Mutations in a minibinder against a Bacillota immunity protein

The target was an Immunity protein 30 domain-containing protein from Bacillota, possibly a single domain of it. Its site was a mostly helical surface with both hydrophobic and polar side chains, faced by two helices of a 71-residue minibinder. All structures and effects reported here were computed, not measured.

Target sequence: MIMSNFYELSEEEKQIIEDTKGKVAEITSEIFMLLNKQFDDTTELERQILATFCFGIINGIVFERDIPPLQAHSITHSLLVARFNYSEDQAEDFTQELINSTDEEYHPVMFSIIRRGIDGYRQYLNDDKAQLRVNIIEVLDIINSESD

Starting binder: NERLRELARKLMRLARKKMKENPDNKEEYIIILLFGAFVIMFMLIFEKIDEEEEEEIIEILEELIEKLEKE

Co-folded model of the target and the binder:
């Protein structure tokens, strides 16, 4: 039942959403630790790439927890504001771009990064820190190659 | 599996087109766009989709596409 809870959430569902926001923040913190970087050490472009990677992670979690698409959108927006320093309007715009980028023809590079994030969630669950770190570094290197 | 991906992408493109044509009344089309994206993500996360579930999703996608094409 993919679309079942678009308009009203039970207290249990609200708690699952809040727990999920906490889990996403936890994984985001681990990503920065694996890179040995503080948030302030990253460029705007690196932040966009890492946020896109995290969108893949969010999709992994929401399917695991059976969270509907509208709340997945809300979780993504929340992460961008809370952890990536987006304004509310910037978060809304970029969340829309992330959703559009699930269509490979819309944005092949962002689509590829989202897929890497799905893999990243699996690597996180398997406690495969070495592979997760390599995955993230390779994603960041894609953009460095393109900007040359 | 290929058909499901094609239908979901087609639905997303139609929904985006409708959002652009209806800037003051986007809500329904955003929900439809999210559904299309959700189907694609579902396919990427799960290697195999139950044949019954696939048929149900295809019917929903085709119905939504037809609805948007008639508007």
């Amino acid at each position: 039942m993919i679309m079942s809870n678009f308009y009203e959430l039970s207290e249990e569902e609200k708690q699952i959403i809040e727990d999920t926001k906490g889990k996403v923040a936890e994984i985001t913190s681990e990503i920065f630790m694996l890179l040995n970087k503080q948030f302030d050490d990253t460029t705007e472009l690196e932040r966009q790439i890492l946020a896109t990677f995290c969108f893949g992670i969010i999709n992994g979690i929401v399917f695991e927890r059976d969270i509907p698409p509208l709340q997945a959108h809300s979780i993504t927006h929340s992460l961008l504001v809370a952890r990536f320093n987006y304004s509310e309007d910037q978060a809304e715009d970029f969340t829309q771009e992330l959703i559009n980028s699930t269509d490979e023809e819309y944005h092949p590079v962002m689509f590829s990064i989202i897929r890497r994030g799905i893999d990243g969630y699996r690597q996180y669950l398997n406690d495969d820190k070495a592979q997760l770190r390599v995955n993230i570094i390779e994603v960041l290197d894609i953009i460095n190659s393109e900007s040359d | 599996n290929e058909r499901l991906r094609e239908l979901a992408r087609k639905l997303m493109r139609l929904a985006r087109k409708k959002m652009k044509e209806n800037p003051d009344n986007k809500e329904e089309y955003i929900i439809i766009l999210l559904f299309g994206a959700f189907v694609i993500m579902f396919m990427l996360i799960f290697e195999k989709i139950d044949e019954e579930e696939e048929e149900e999703i295809i019917e929903i996608l085709e119905e939504l596409i037809e609805k948007l094409e008639k508007e």

Each variant was made from the baseline, the best design up to that point, and compared with it. Mutated positions belong to the binder and the residues they contact to the target. They lay on the binder's second helix unless noted.

In our computational screen, Leu34Phe + Phe42Leu was predicted to weaken binding. Phe34 kept the contacts with Leu70, His73 and Ile99, and Leu42 still met Phe63. Binder Met41 gained Ile118, while binder Phe35 lost Ile2. The ring at 34 may have fitted less well, though its effect was not isolated.

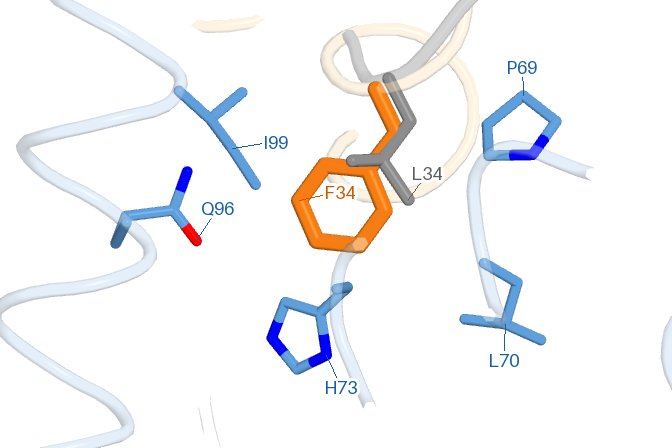
Leu34Phe near target Leu70, His73 and Ile99, with the old side chain gray, the new one orange and target residues blue. These views use one predicted model apiece and draw its polar contacts as dashes; the description keeps to bonds found in a majority of the models.

With Ile45Val in place, the modelled target was engaged less well than by the baseline. Valine retained Phe63, Ile118 and a backbone hydrogen bond to Arg122, but no longer reached Asn59. One carbon shorter, it probably filled the space less completely.

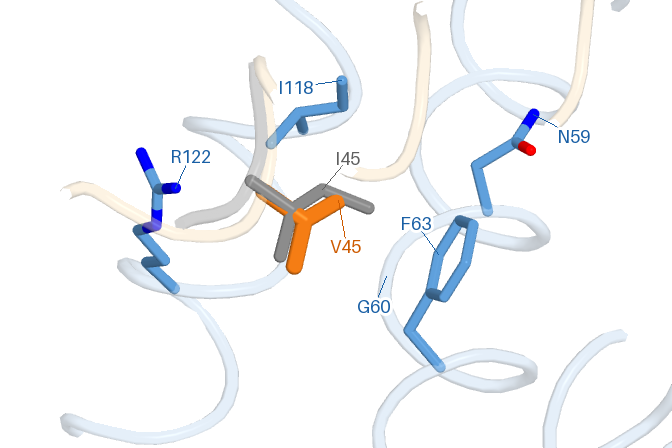
Ile45Val with target Asn59, Phe63, Ile118 and Arg122.

Predicted affinity after Met41Gln + Leu44Glu stood far below the baseline's. Gln41 kept Asn59, Phe63 and Thr102 but lost Ile114. Glu44 traded packing against Phe111, Arg115 and Ile118 for a salt bridge to Arg115, which apparently could not repay the cost of putting polar groups on a largely hydrophobic patch.

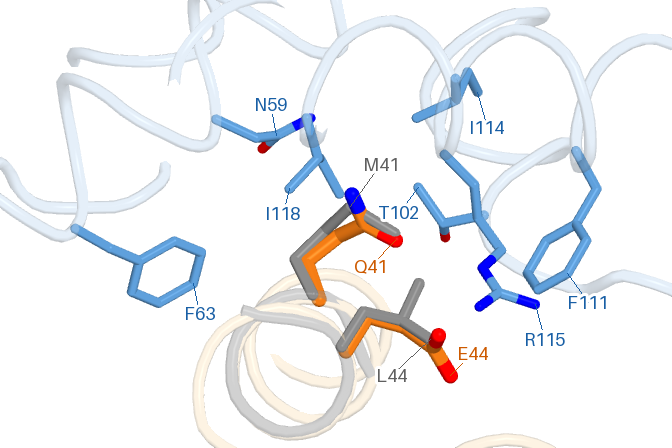
Met41Gln + Leu44Glu with target Phe63, Phe111, Ile114, Arg115 and Ile118.

Computed binding strength for Leu33Gln + Phe38Leu seemed lower than for the baseline. Gln33 stayed against Ile99 and added hydrogen bonds to Gln96 and Asn100. However, Leu38 kept only Phe63, losing Ile2 and Pro69. On the binder's first helix, Met12 moved from Asn100 and Asp103 to Thr102, and Arg16 lost its salt bridge to Asp103. These losses may have outweighed the new bonds.

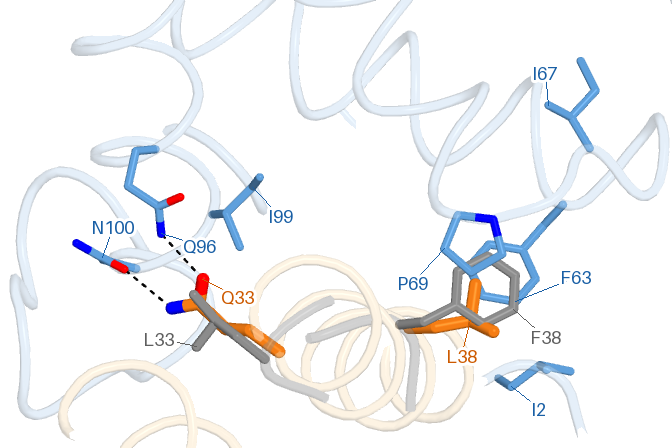
Leu33Gln + Phe38Leu with target Ile2, Phe63, Pro69, Gln96 and Asn100.

Were Arg16Leu adopted on the first helix, the baseline would be expected to remain the better binder. Arginine had packed against Asn100 and Tyr106 and paired with Asp103, whereas leucine touched only Asn100. Both length and positive charge probably mattered here.

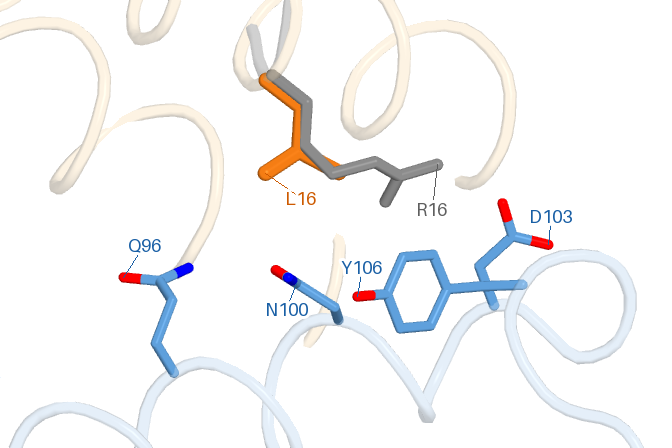
Arg16Leu with target Asn100, Asp103 and Tyr106.

The Phe35Tyr + Phe42Leu variant's predicted engagement likely remained steady. Tyr35 gave up the contact with Ile2 and found no lasting replacement, while Leu42 still lay against Phe63. Neither phenylalanine appeared essential, which pointed to Leu34Phe as the likelier cause of the first variant's decline.

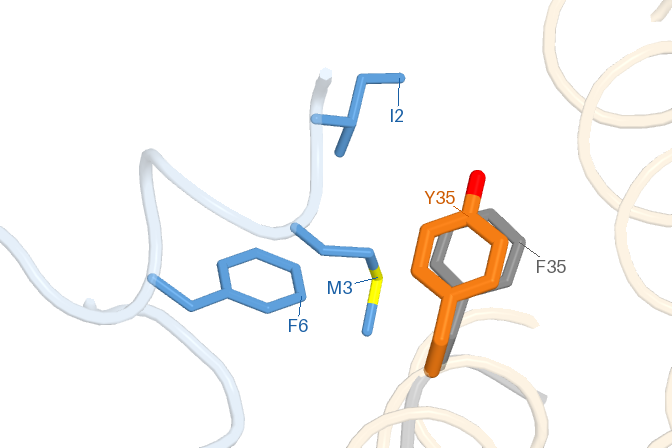
Phe35Tyr with target Ile2, Met3 and Phe6.

The screen predicted that Leu34Val would leave binding about unchanged. Valine kept Leu70 and exchanged His73 and Ile99 for Pro69, suggesting that a smaller aliphatic group could find adequate packing here.

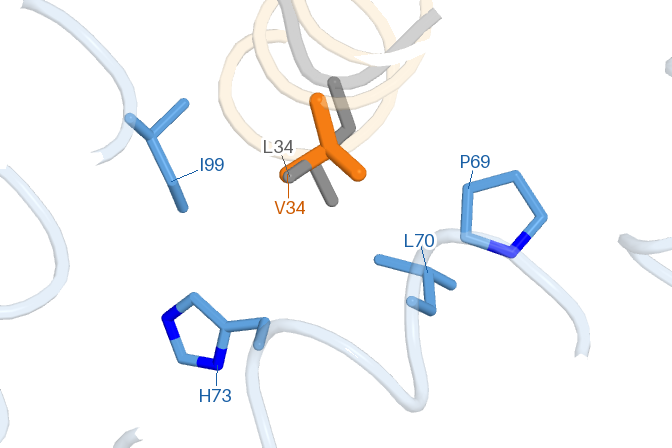
Leu34Val with target Pro69, Leu70, His73 and Ile99.

With Arg9Met + Leu33His, the model engaged the target less well than the baseline did. On the first helix, Arg9 had rested on Asp103, but Met9 only grazed Asp103 and Glu105. His33 kept Ile99 and hydrogen-bonded to Gln96 and Asn100. Binder Phe38 gained Pro68, but binder Met12 lost Asn100 and Asp103, and binder Arg16 lost Tyr106. As with glutamine, a polar residue at 33 may have unsettled the first helix, although removing a positive charge near acidic residues could also have hurt.

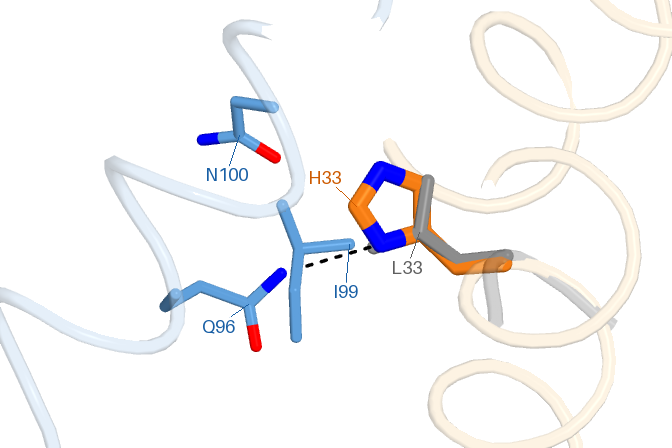
Leu33His with target Gln96, Ile99 and Asn100.

Computed affinity after Met41Val stood roughly level with the baseline's. Valine held Asn59 and Phe63 but lost Thr102 and Ile114. Binder Leu34 also lost His73, and binder Ile45 lost Asn59 and its hydrogen bond to Arg122. The contacts did not explain why this cost so little.

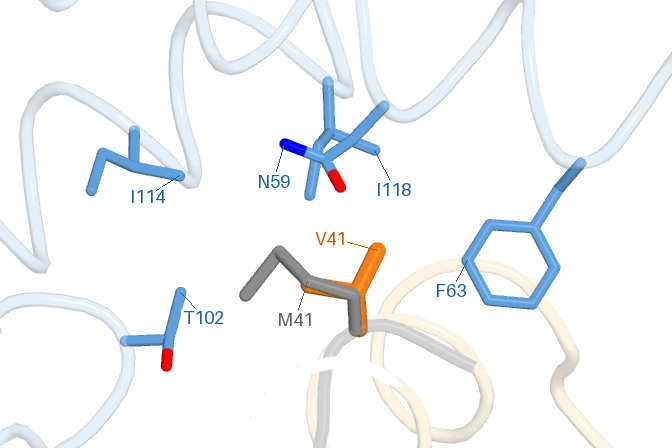
Met41Val with target Asn59, Phe63, Thr102 and Ile114.

Predicted binding strength for Met41Leu + Ile45Tyr seemed comparable to the baseline's. Leu41 exchanged Ile114 for Phe55, and Tyr45 exchanged Asn59 for Gly60 while keeping Phe63, Ile118 and the backbone bond to Arg122. Hydrophobic coverage was apparently preserved, so sufficient bulk at 45 may have mattered more than touching Asn59.

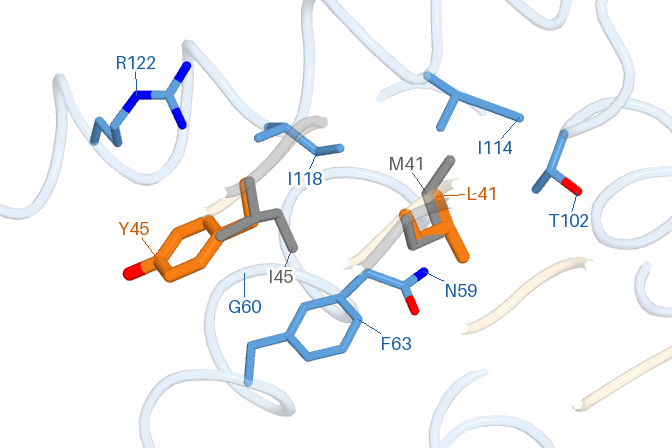
Met41Leu + Ile45Tyr with target Asn59, Gly60, Phe63, Ile114 and Ile118.

If Met41Glu + Ile45Leu went ahead, the baseline was expected to be by far the better binder. The complex could not be modelled reliably, leaving no contacts to compare. Burying a carboxylate where methionine had met Phe63 and Ile114 was a plausible cause, though Leu45 was not tested alone.

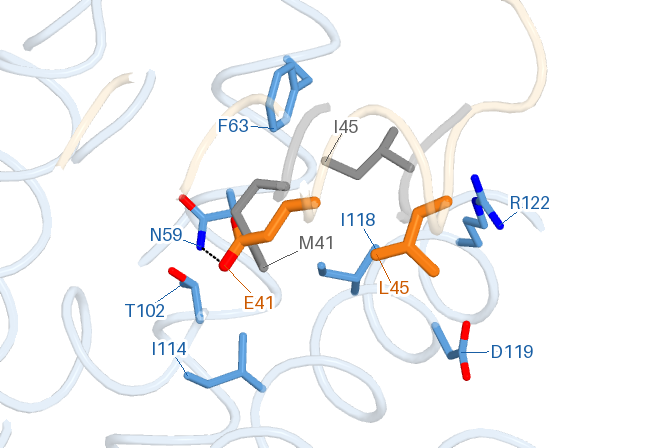
Met41Glu + Ile45Leu with target Asn59, Phe63, Ile114 and Ile118.

The Phe38Met + Met41Phe variant's modelled engagement likely faded sharply. Met38 retained Ile2, Phe63 and Pro69, and Phe41 added Phe55 and Ile118 to methionine's partners. Elsewhere, binder Met12 lost Asn100, binder Leu34 lost His73 and binder Ile45 lost Asn59. A rigid ring at 41 may have crowded the site, or the ring at 38 may have been missed.

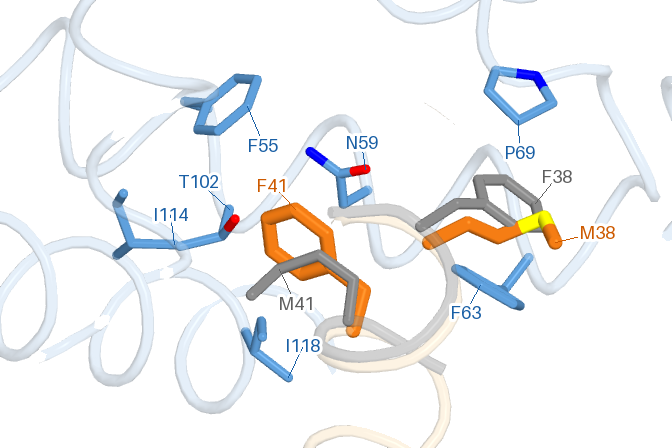
Phe38Met + Met41Phe with target Phe55, Phe63, Pro69, Ile114 and Ile118.

In the screen, Met41Ser + Leu44Tyr was predicted to weaken binding greatly. No dependable arrangement of the complex emerged. Serine would offer little to the hydrophobic surface around Phe63 and Ile114, and tyrosine might not fit leucine's place by Phe111 and Ile118.

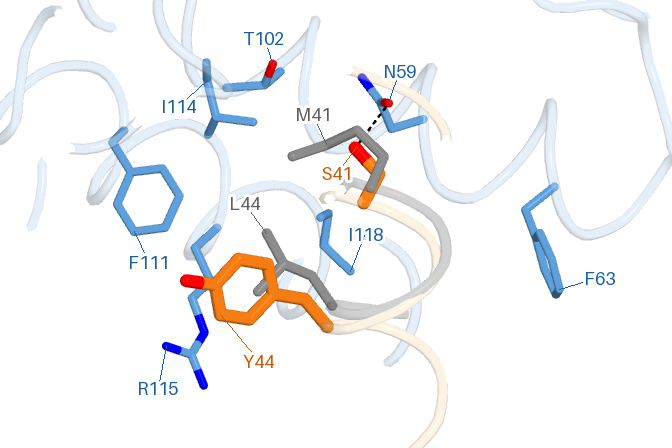
Met41Ser + Leu44Tyr with target Phe63, Phe111, Ile114 and Ile118.

With Ile30Tyr in place, the target was predicted to be engaged better than by the baseline. Isoleucine had made no lasting contact, whereas tyrosine packed against Ile2, Met3, His73 and Gln96 and hydrogen-bonded to His73. Its reach and hydroxyl apparently suited this mixed surface, outweighing binder Leu34's loss of His73 and binder Phe35's loss of Ile2. This variant became the baseline.

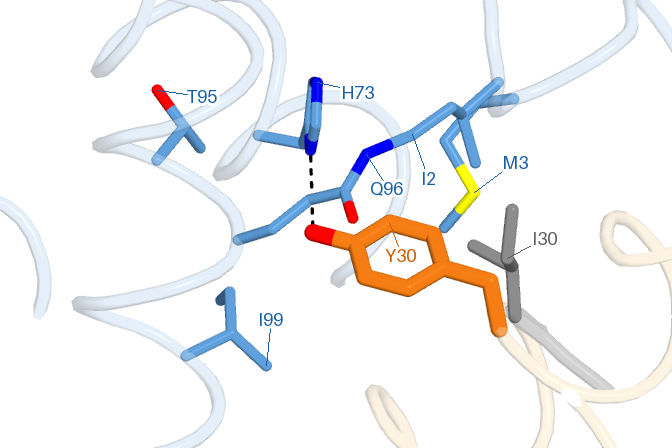
Ile30Tyr with target Ile2, Met3, His73 and Gln96.

Expected affinity after Ile31Val + Phe46Leu stood below the new baseline's. Val31 kept Phe6 but lost Met3, and Leu46 still touched Phe63. Both side chains were smaller, so thinner packing at either could have been responsible.

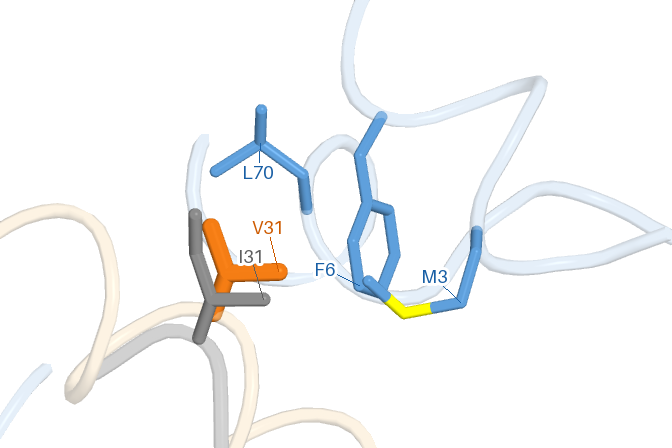
Ile31Val with target Met3, Phe6 and Leu70.

Computed binding strength for Lys26Tyr + Phe42Lys seemed higher than for the baseline. Lys26 had lacked a stable partner, but Tyr26 packed against Gln96 and hydrogen-bonded to it. Lys42 remained on Phe63, presumably through its aliphatic stem. The added contact offered an explanation, although the mutations were not separated. Both were carried forward.

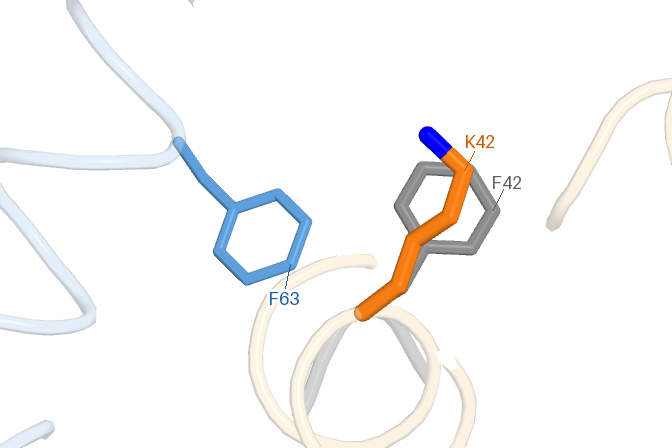
Phe42Lys with target Phe63.

Were Phe38Leu + Ile45Val introduced, the baseline would be expected to stay the better binder. Leu38 kept Phe63 and Pro69, and binder Tyr26 gained Ile2, but Val45 again fell short of Asn59. The result agreed with the earlier effect of Ile45Val alone and left the role of Leu38 uncertain.

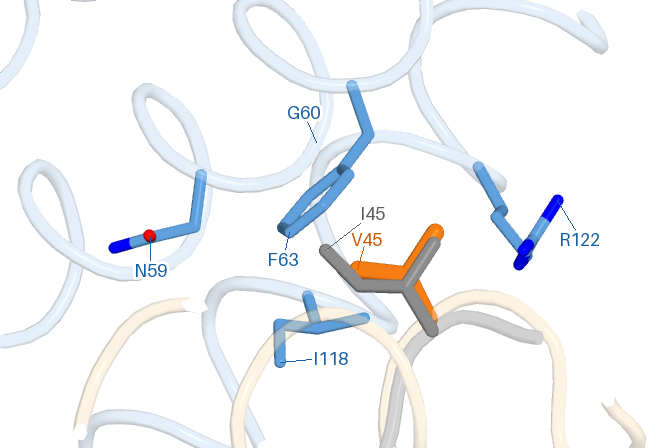
Ile45Val with target Asn59, Phe63, Ile118 and Arg122.

The Ala37Ser + Phe38His variant's predicted engagement likely intensified. Ser37 turned alanine's simple packing against Thr102 into a hydrogen bond, while His38 kept a flat ring against Phe63 and Pro69. A small hydroxyl seemed well matched to the threonine, though either mutation could have contributed. Both were kept.

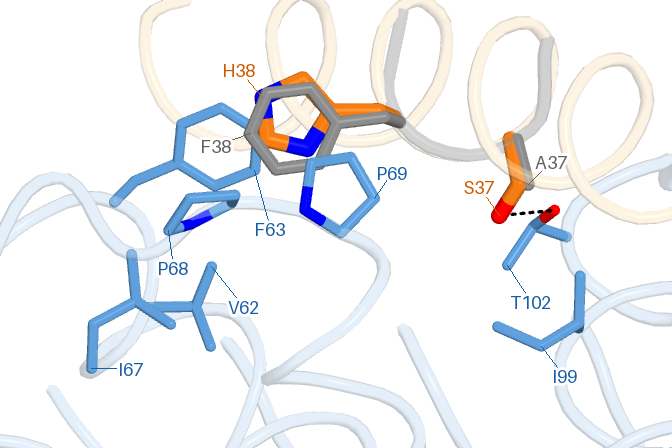
Ala37Ser + Phe38His with target Phe63, Pro69 and Thr102.

That variant was the best overall, carrying Lys26Tyr + Ile30Tyr + Ala37Ser + Phe38His + Phe42Lys. It was predicted to bind far better than the starting design, with a confidently modelled interface.

Final binder: NERLRELARKLMRLARKKMKENPDNYEEYYIILLFGSHVIMKMLIFEKIDEEEEEEIIEILEELIEKLEKE

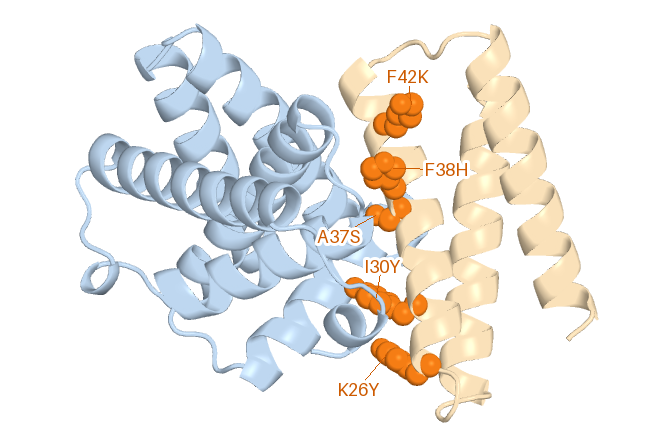
The final complex, with the target pale blue, the binder pale orange and side chains that differ from the start as orange spheres.

Overall, the predictions favored a hydrophobic core at binder positions 41, 44 and 45, covering target Phe63, Phe111, Ile114 and Ile118. Position 41 accepted methionine, valine or, alongside Tyr45, leucine. Position 44 did best with its original leucine, and 45 preferred isoleucine to valine. Around this core, the best design placed tyrosines at 26 and 30 toward target Gln96 and His73, serine at 37 toward Thr102, and a ring at 38 against Phe63 and Pro69. Leu33 and Leu34 supplied aliphatic packing, while position 42 tolerated leucine or lysine. On the first helix, Arg16 was favored opposite target Asp103, with Arg9 and Arg13 forming further salt bridges to Asp103 and Glu105.

The predictions disfavored removing Arg16 or shortening Ile45. They also disfavored variants with polar, charged or aromatic replacements at 41 and 44, polar residues at 33, or smaller residues at 31 and 46, though these were seen only in paired mutations. New hydrogen bonds accompanied predicted gains where they extended the interface and left its core and first-helix contacts intact.